# Side-chain replacements in an antibody Fv modelled against an MbtH-like protein

The target was a bacterial MbtH-like domain-containing protein: MAWDDPDQRLLVVINDEEQYSIWPAYKPIPAGWRAEGMEGNKADCLAHIERVWTDMRPLSLRKTLDAVQ

The starting Fv, numbered sequentially along each chain, was: VH: QVQLQESGPGLVKPSETLSLTCTVSGGSMKLYLLSWIRQPPGKGLEWIGYIRYDGSANYNPSLRSRVTISVDTSKNQFSLKLSSVTAADTAVYYCARELALGDFPFSADEIWGQGTMVTVSS VL: DIQMTQSPSSLSASVGDRVTITCQASQDISDDLNWYQQKPGKAPKLLIYDATNLRTGVPSRFSGSGSGTDFTFTISSLQPEDIATYYCQQLGSLPWTFGLGTKVDIK

Here is the predicted structure of the unmutated complex.
């Protein structure tokens, strides 16, 4: 089943910089990324990311800026 | 449906700056590489560069000294500036978005704008 | 930069013919190769991603094969609406580069 199929089961994935993306559930997750916990169709995964990923600055940058404050 | 639309002046004078905007409608920029590609009349395609939503960019080395791509998250837009243009920069300019993990594109979720012709002429 | 050598530059074939287009990369790009169709006055349309994966909604007469440096795009039975220029694009290494294109016409 093509990964661009709207009914394809996807995972929400996250990296060590707390950046988000989606990934096909049937494929091994690439190095540097891990399952965030949310799964579903594309629309549900994107809606979840919109809710939870509100500070899009990479984590390392956030730590640098917060240390100055 | 997600749509991308290029806008900007179709005529630019030599030595000036070409400036284009891509408006993303009905969809997000967050998970995507936001790219510019051009095609001189009757010729092939040249990737110009991409930007990520966080502002980080990668440019074709052939154009890097003259190109800047930027993102305006409040307007759901990203833009191209190409400085010091010559007749060789005459082309159809396309914007596109492509799903990615970081800087790695992997996507059938790739969408192009319809393109806009930019002519560099006196 | 990775050079993509696309062959042939043009071809003419009859409706129903099998059409084959090749791309060779100047270095190993694994399966990071896309195939596009472009009709006059239109943006390129992605047909095949990651060398072999047919995009949803693309007719099954289109296919892609290969990995590493040698890639093939095939139309199993050419149709009149397939008149276009076809391009490969590598995404294995920046800058991403395209083949020069193959113009496909009907006799």
């Amino acid at each position: 089943m093509a990964w661009d199929d709207p009914d394809q089961r996807l995972l929400v994935v996250i990296n060590d910089e707390e950046q988000y993306s989606i990934w096909p559930a049937y494929k091994p997750i690439p190095a540097g990324w891990r399952a965030e916990g949310m799964e579903g169709n594309k629309a549900d995964c994107l809606a979840h990311i919109e809710r939870v990923w509100t500070d899009m600055r990479p984590l390392s940058l956030r730590k640098t800026l917060d240390a100055v404050q | 449906q997600v749509q991308l639309q290029e806008s900007g002046p179709g005529l630019v004078k030599p030595s000036e700056t070409l400036s284009l905007t891509c408006t993303v409608s009905g969809g997000s920029m967050k998970l995507y590489l936001l790219s510019w590609i051009r095609q001189p009349p009757g010729k092939g395609l040249e990737w110009i560069g991409y930007i990520r939503y966080d502002g980080s960019a990668n440019y074709n080395p052939s154009l890097r000294s003259r190109v800047t791509i930027s993102v305006d998250t409040s307007k759901n837009q990203f833009s191209l500036k190409l400085s010091s243009v010559t007749a060789a920069d005459t082309a159809v300019y396309y914007c596109a978005r492509e799903l990615a993990l970081g800087d790695f594109p992997f996507s059938a979720d790739e969408i192009w704008g319809q393109g806009t012709m930019v002519t560099v002429s006196s | 930069d990775i050079q993509m050598t696309q062959s042939p530059s043009s071809l003419s074939a009859s409706v129903g013919d099998r059409v084959t287009i090749t791309c060779q990369a100047s270095q190993d790009i694994s399966d990071d190769l896309n195939w596009y169709q472009q009709k006059p006055g239109k943006a390129p349309k992605l047909l095949i991603y990651d060398a072999t994966n047919l995009r949803t909604g693309v007719p099954s007469r289109f296919s892609g094969s290969g990995s590493g440096t040698d890639f093939t795009f095939t139309i199993s039975s050419l149709q009149p609406e397939d008149i276009a220029t076809y391009y490969c694009q590598q995404l294995g290494s920046l800058p991403w580069t395209f083949g020069l294109g193959t113009k496909v016409d009907i006799k």

Every structure and effect described here was computed, and none was measured.

Design 1. Heavy-chain Asp109Arg was predicted to be damaging. The aspartate, in CDR-H3, had formed a salt bridge with target Lys42, whereas the arginine variant could not be placed reliably on the target. Reversing the charge probably turned attraction into repulsion. The starting Fv remained the working design.

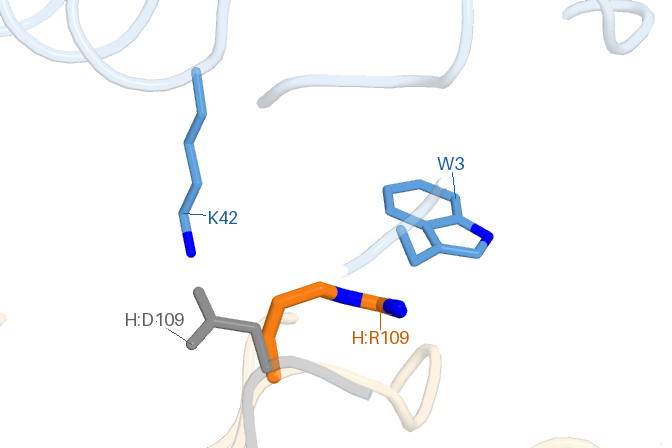
Heavy-chain Asp109Arg near target Trp3 and Lys42, with the old side chain gray, the new one orange and target residues blue. Each close-up shows one of several predicted models, with close polar atoms joined by dashes; the discussion ignores those that don't recur across predictions.

Design 2. Heavy-chain Ala108Arg was predicted to be tolerated. The alanine had rested against target Asp4. Although arginine could in principle pair with that acid, it made no lasting contact with the target, and it was not kept.

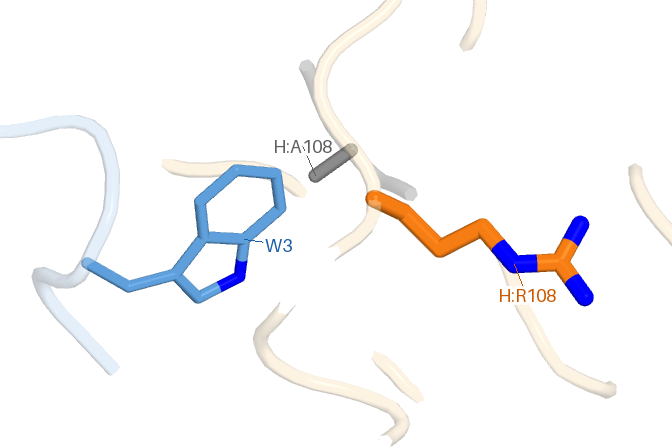
Heavy-chain Ala108Arg near target Trp3.

Design 3. Heavy-chain Asp109Leu + light-chain Leu54Val was computed to be unfavorable. The binding mode became uncertain, and the pair was dropped. Light-chain Leu54 had no stable target contact, so the likelier cause was removal of the charge that paired with target Lys42, in keeping with design 1.

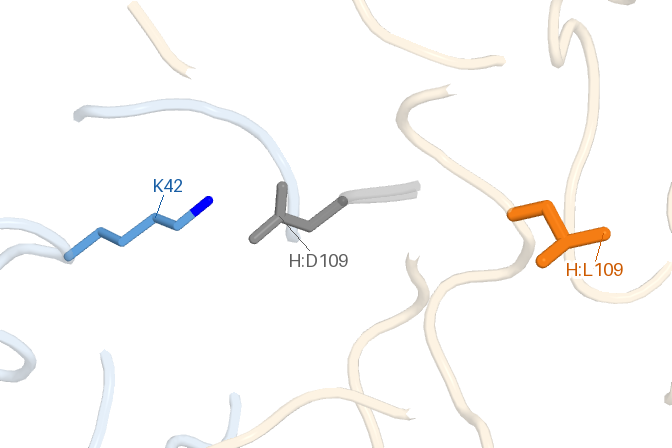
Heavy-chain Asp109Leu, overlaid on the earlier pose, beside target Lys42.

Design 4. Heavy-chain Leu99Tyr + light-chain Tyr49Phe was predicted to destabilize the complex. Heavy-chain Leu99 had only grazed target Ile22, while light-chain Tyr49, a framework residue, had packed against target Trp3 and hydrogen-bonded to its backbone. No dependable pose emerged. Either the added bulk at 99 or the missing hydroxyl at 49 could have been responsible, and neither replacement was retained.

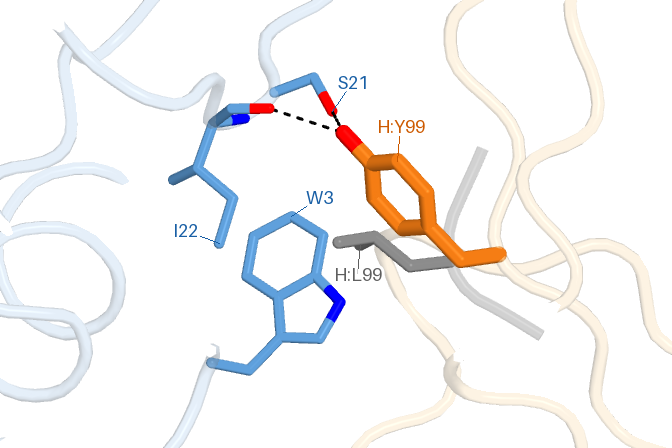
Heavy-chain Leu99Tyr near target Trp3, Ser21 and Ile22.

Design 5. Heavy-chain Gly102Leu + light-chain Thr56Asn was predicted to be harmless. Where glycine had just brushed target Trp33, leucine lay against target Trp23, Pro30 and Trp33, and its backbone hydrogen-bonded to target Ser21. Meanwhile, the light-chain asparagine lost the hydrogen bonds that threonine had made with target Asp4. Gain and loss may have cancelled, and the working design was unchanged.

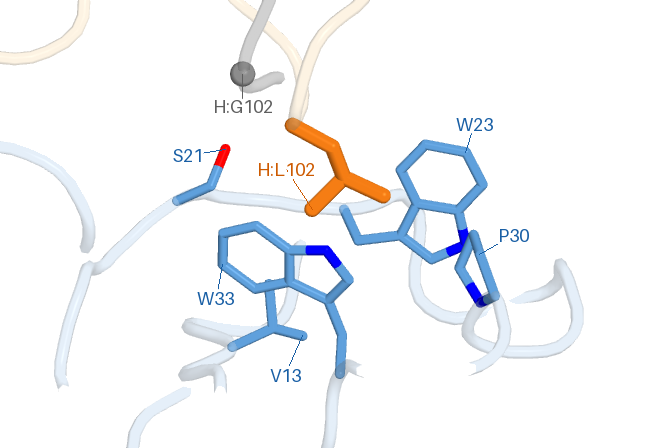
Heavy-chain Gly102Leu among target Ser21, Trp23, Pro30 and Trp33.

Design 6. Heavy-chain Leu31Asp was predicted to be severely damaging, and was discarded. This CDR-H1 leucine had packed against target Ile49, but with aspartate the Fv had no well-defined position. Burying a charge beside a hydrophobic side chain presumably cost too much in lost hydration.

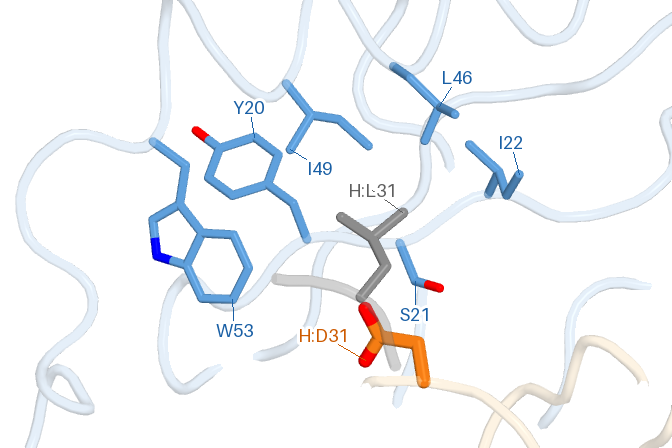
Heavy-chain Leu31Asp near target Tyr20, Ile22, Leu46 and Ile49.

Design 7. Heavy-chain Ser28Tyr + Phe106Ile was computed to be favorable and became the working design. Serine had hardly reached target Glu50, whereas the tyrosine ring covered both Leu46 and Glu50 on the target helix. Isoleucine preserved the phenylalanine's contact with target Trp3. Heavy-chain Lys30 also gained packing against target Trp53, while heavy-chain Ala108 left target Asp4. Better coverage of the helix was a plausible explanation, but neither replacement was tested alone.

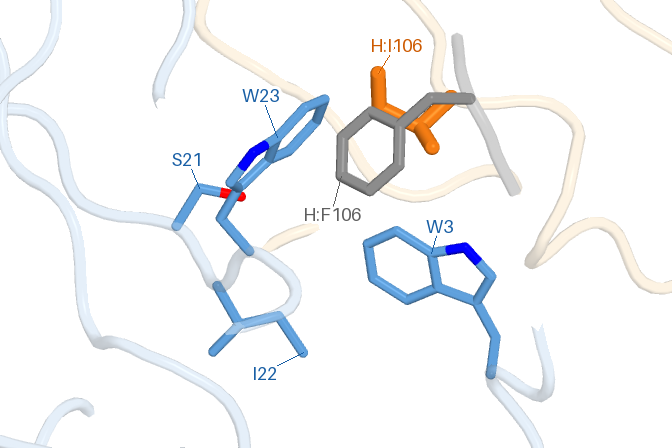
Heavy-chain Phe106Ile near target Trp3, Ile22 and Trp23.

Design 8. For heavy-chain Leu101Gly, the predicted effect was harmful. In the working design, this leucine nestled against target Trp23, Pro30 and Trp33; glycine merely skimmed target Ser21, Ile22 and Trp23. Heavy-chain Leu99 also lost contact with target Trp3. New hydrogen bonds joined heavy-chain Asp54, Gly102 and Asp103 to target Gln19, Ser21 and Trp33, respectively, but apparently could not make up for the hydrophobic packing. Leucine stayed.

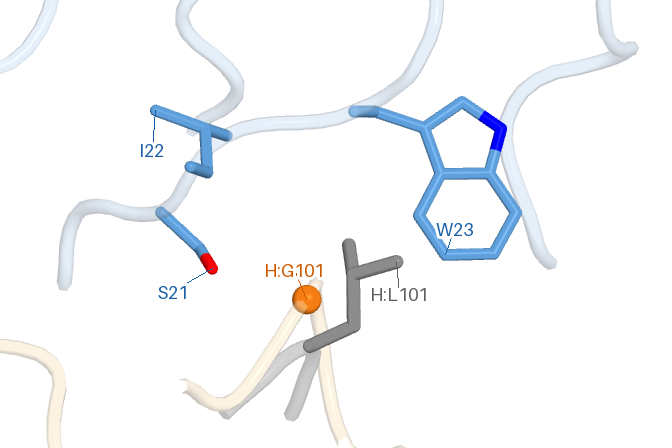
Heavy-chain Leu101Gly beside target Ser21, Ile22 and Trp23.

Design 9. Heavy-chain Gly102Lys was predicted to destabilize the complex greatly. The glycine's light touch on target Trp33 gave way to a model too uncertain to interpret. A long, charged side chain may have been hard to accommodate at the edge of this nonpolar patch, and it was not adopted.

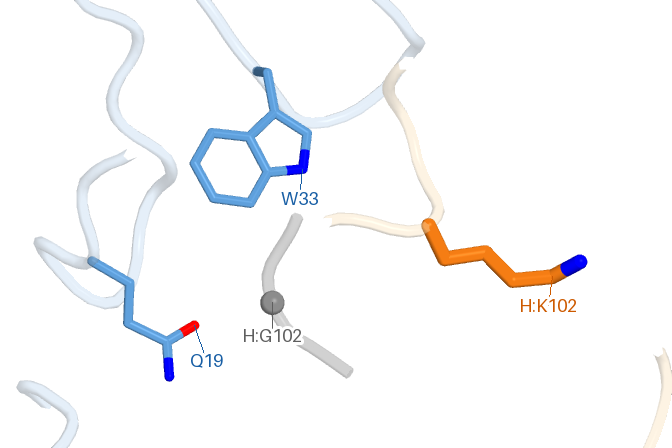
Heavy-chain Gly102Lys, overlaid on the earlier pose, near target Gln19 and Trp33.

Design 10. Heavy-chain Gly102Asp was computed to be unfavorable and was set aside. Unlike glycine, aspartate both packed against and hydrogen-bonded to target Trp33, and light-chain Asp50 gained a salt bridge with target Lys27. However, heavy-chain Leu31 lost its contacts with target Leu46 and Ile49. The local gain thus seemed to come at the expense of packing on the helix.

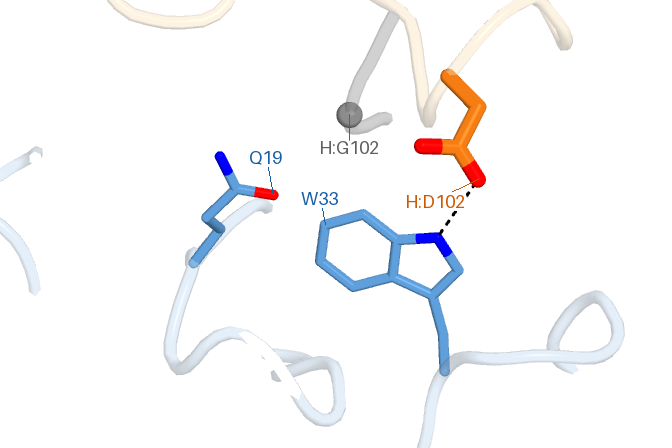
Heavy-chain Gly102Asp near target Gln19 and Trp33.

Design 11. Heavy-chain Leu99Pro was predicted to be harmful. By this stage the leucine lay against both target Trp3 and Ile22, and without it no convincing pose was found. Proline has less hydrophobic reach and constrains the backbone, either of which could have disturbed CDR-H3. It was not carried forward.

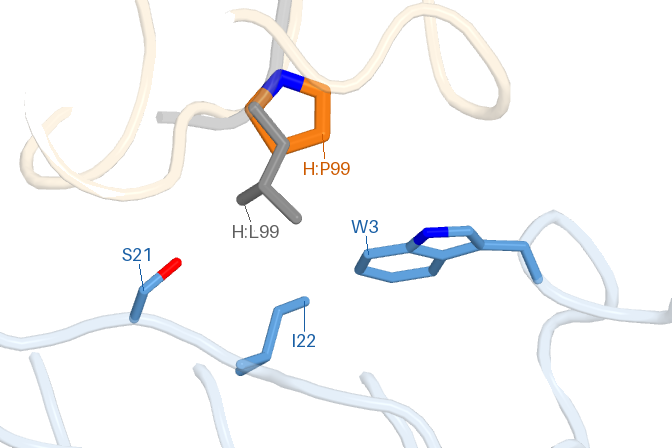
Heavy-chain Leu99Pro near target Trp3, Ser21 and Ile22.

Design 12. Heavy-chain Ile106Met was computed to make little difference. Methionine kept the contact with target Trp3 and extended to target Trp23. Heavy-chain Lys30 traded packing on target Trp53 for a hydrogen bond to the backbone of target Glu50. The site appeared to accept several sizeable hydrophobic side chains, and isoleucine was retained.

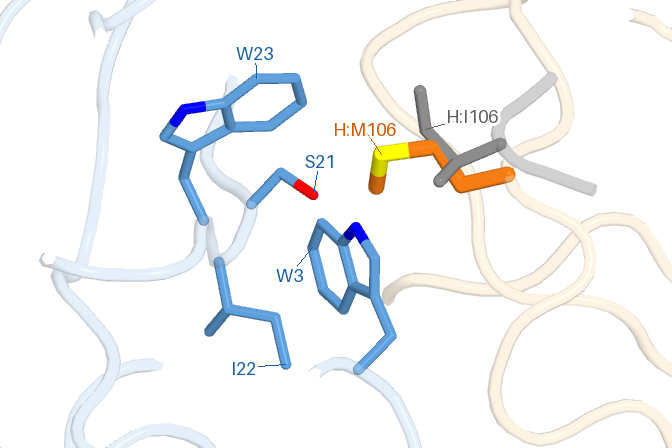
Heavy-chain Ile106Met near target Trp3 and Trp23.

Design 13. Heavy-chain Leu99Asn + Ile106Val was predicted to be damaging, and both replacements were dropped. The original residues had each packed against target Trp3, with the leucine also meeting target Ile22; the variant's placement was unreliable. Making one side chain polar and shortening the other probably weakened this hydrophobic cluster, although their shares could not be separated.

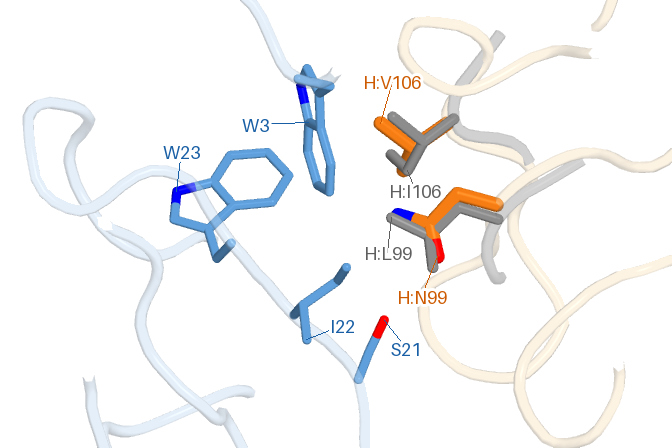
Heavy-chain Leu99Asn + Ile106Val near target Trp3, Ile22 and Trp23.

Design 14. Heavy-chain Tyr28His + Gly102Val was predicted to be advantageous. Like tyrosine, histidine packed against target Leu46, but it also hydrogen-bonded to target Glu50. Valine turned the glycine's marginal contact into packing against target Gln19 and Trp33, a setting that seemed to suit an uncharged side chain better than lysine or aspartate. Either replacement could have supplied the benefit, and both entered the working design.

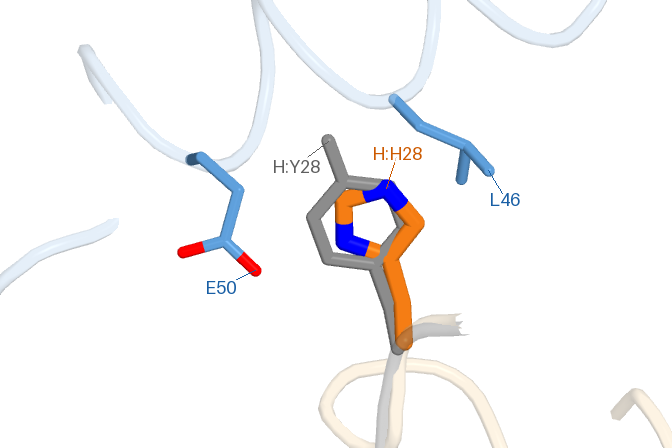
Heavy-chain Tyr28His beside target Leu46 and Glu50.

Design 15. Heavy-chain Leu31Ser was predicted to stabilize the complex greatly and was carried forward. Leucine had contacted target Ser21, Ile22, Leu46 and Ile49. Serine kept only Ser21 from that group but added a hydrogen bond to the backbone of target Tyr20. Heavy-chain Tyr32 now packed against target Leu46, and heavy-chain Lys30 exchanged its salt bridge with target Glu50 for a hydrogen bond to that residue's backbone. A small, neutral polar residue may have let the loop settle against the target strand without the burial penalty suspected for aspartate.

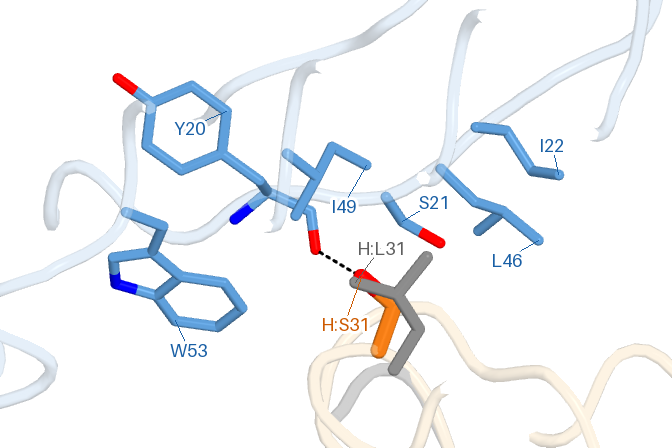
Heavy-chain Leu31Ser near target Tyr20, Ser21, Leu46 and Ile49.

Design 16. Heavy-chain His28Tyr + Arg52Lys was predicted to be tolerated but was not kept. Tyrosine gave up the histidine's hydrogen bond to target Glu50 while spreading across target Leu46, Ala47 and Glu50. In CDR-H2, arginine had scarcely met target Gln19, and lysine made no persistent contact. Either ring therefore appeared serviceable at heavy-chain position 28.

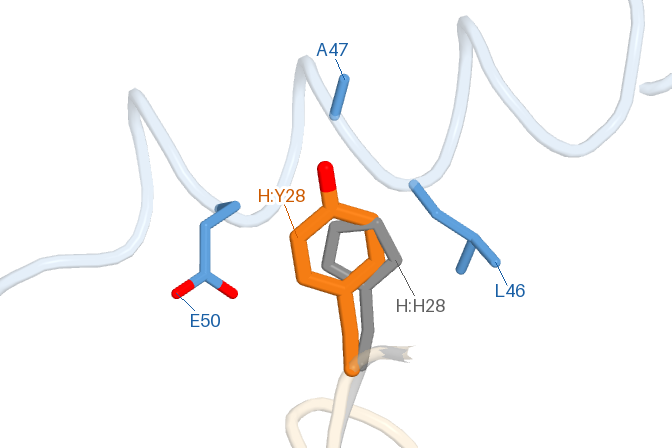
Heavy-chain His28Tyr beside target Leu46, Ala47 and Glu50.

Design 17. Heavy-chain Tyr53Val + light-chain Arg55His was computed to be neutral, leaving the working design as it was. Valine packed against target Met56 as tyrosine had, suggesting that a ring was unnecessary there. The light-chain replacement removed only a glancing contact with target Asp4. Heavy-chain Asp54 gained packing on target Pro58, and heavy-chain His28 shifted its hydrogen bond from target Glu50 to the backbone of target Leu46.

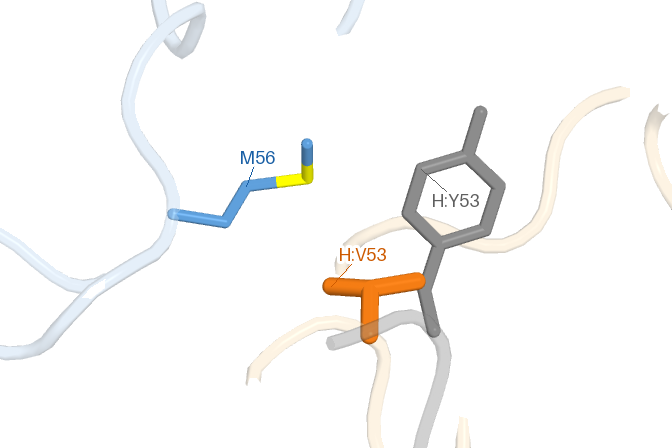
Heavy-chain Tyr53Val beside target Met56.

The best Fv overall was design 15, computed to be far more favorable than the start, with a confidently modelled interface. It carried heavy-chain Ser28His + Leu31Ser + Gly102Val + Phe106Ile.

Its sequence was: VH: QVQLQESGPGLVKPSETLSLTCTVSGGHMKSYLLSWIRQPPGKGLEWIGYIRYDGSANYNPSLRSRVTISVDTSKNQFSLKLSSVTAADTAVYYCARELALVDFPISADEIWGQGTMVTVSS VL: DIQMTQSPSSLSASVGDRVTITCQASQDISDDLNWYQQKPGKAPKLLIYDATNLRTGVPSRFSGSGSGTDFTFTISSLQPEDIATYYCQQLGSLPWTFGLGTKVDIK

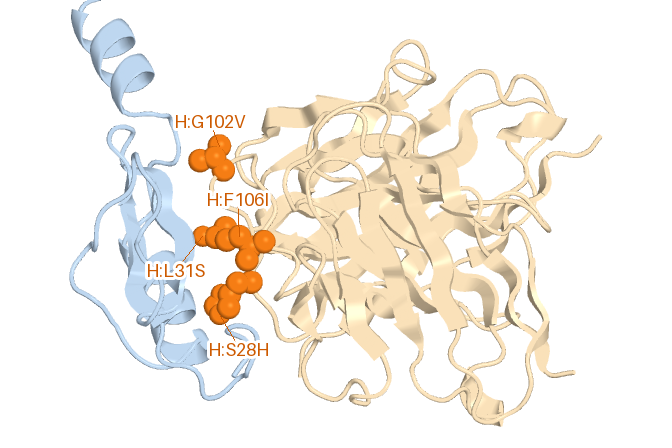
The whole final complex, with the target pale blue, the binder pale orange and side chains that differ from the start as orange spheres.

Against this target, the predictions favored a largely hydrophobic CDR-H3 with one well-placed acid. Heavy-chain Leu99 packed against target Trp3 and Ile22, and heavy-chain Leu101 against target Trp23, Pro30 and Trp33. Isoleucine or methionine served at heavy-chain 106, beside target Trp3, while heavy-chain Asp109 paired with target Lys42. Valine at heavy-chain 102, against target Gln19 and Trp33, belonged to a favorable pair of replacements.

In CDR-H1, the models favored small, neutral serine at heavy-chain 31, bonded to the backbone of target Tyr20, and accepted histidine or tyrosine at heavy-chain 28, over target Leu46 and Glu50. Heavy-chain Lys30 and Tyr32 and light-chain Thr56 also contributed contacts, but were never varied alone. The predictions argued against aspartate at heavy-chain 31, either charge at heavy-chain 102, and giving up heavy-chain Leu99, Leu101 or Asp109.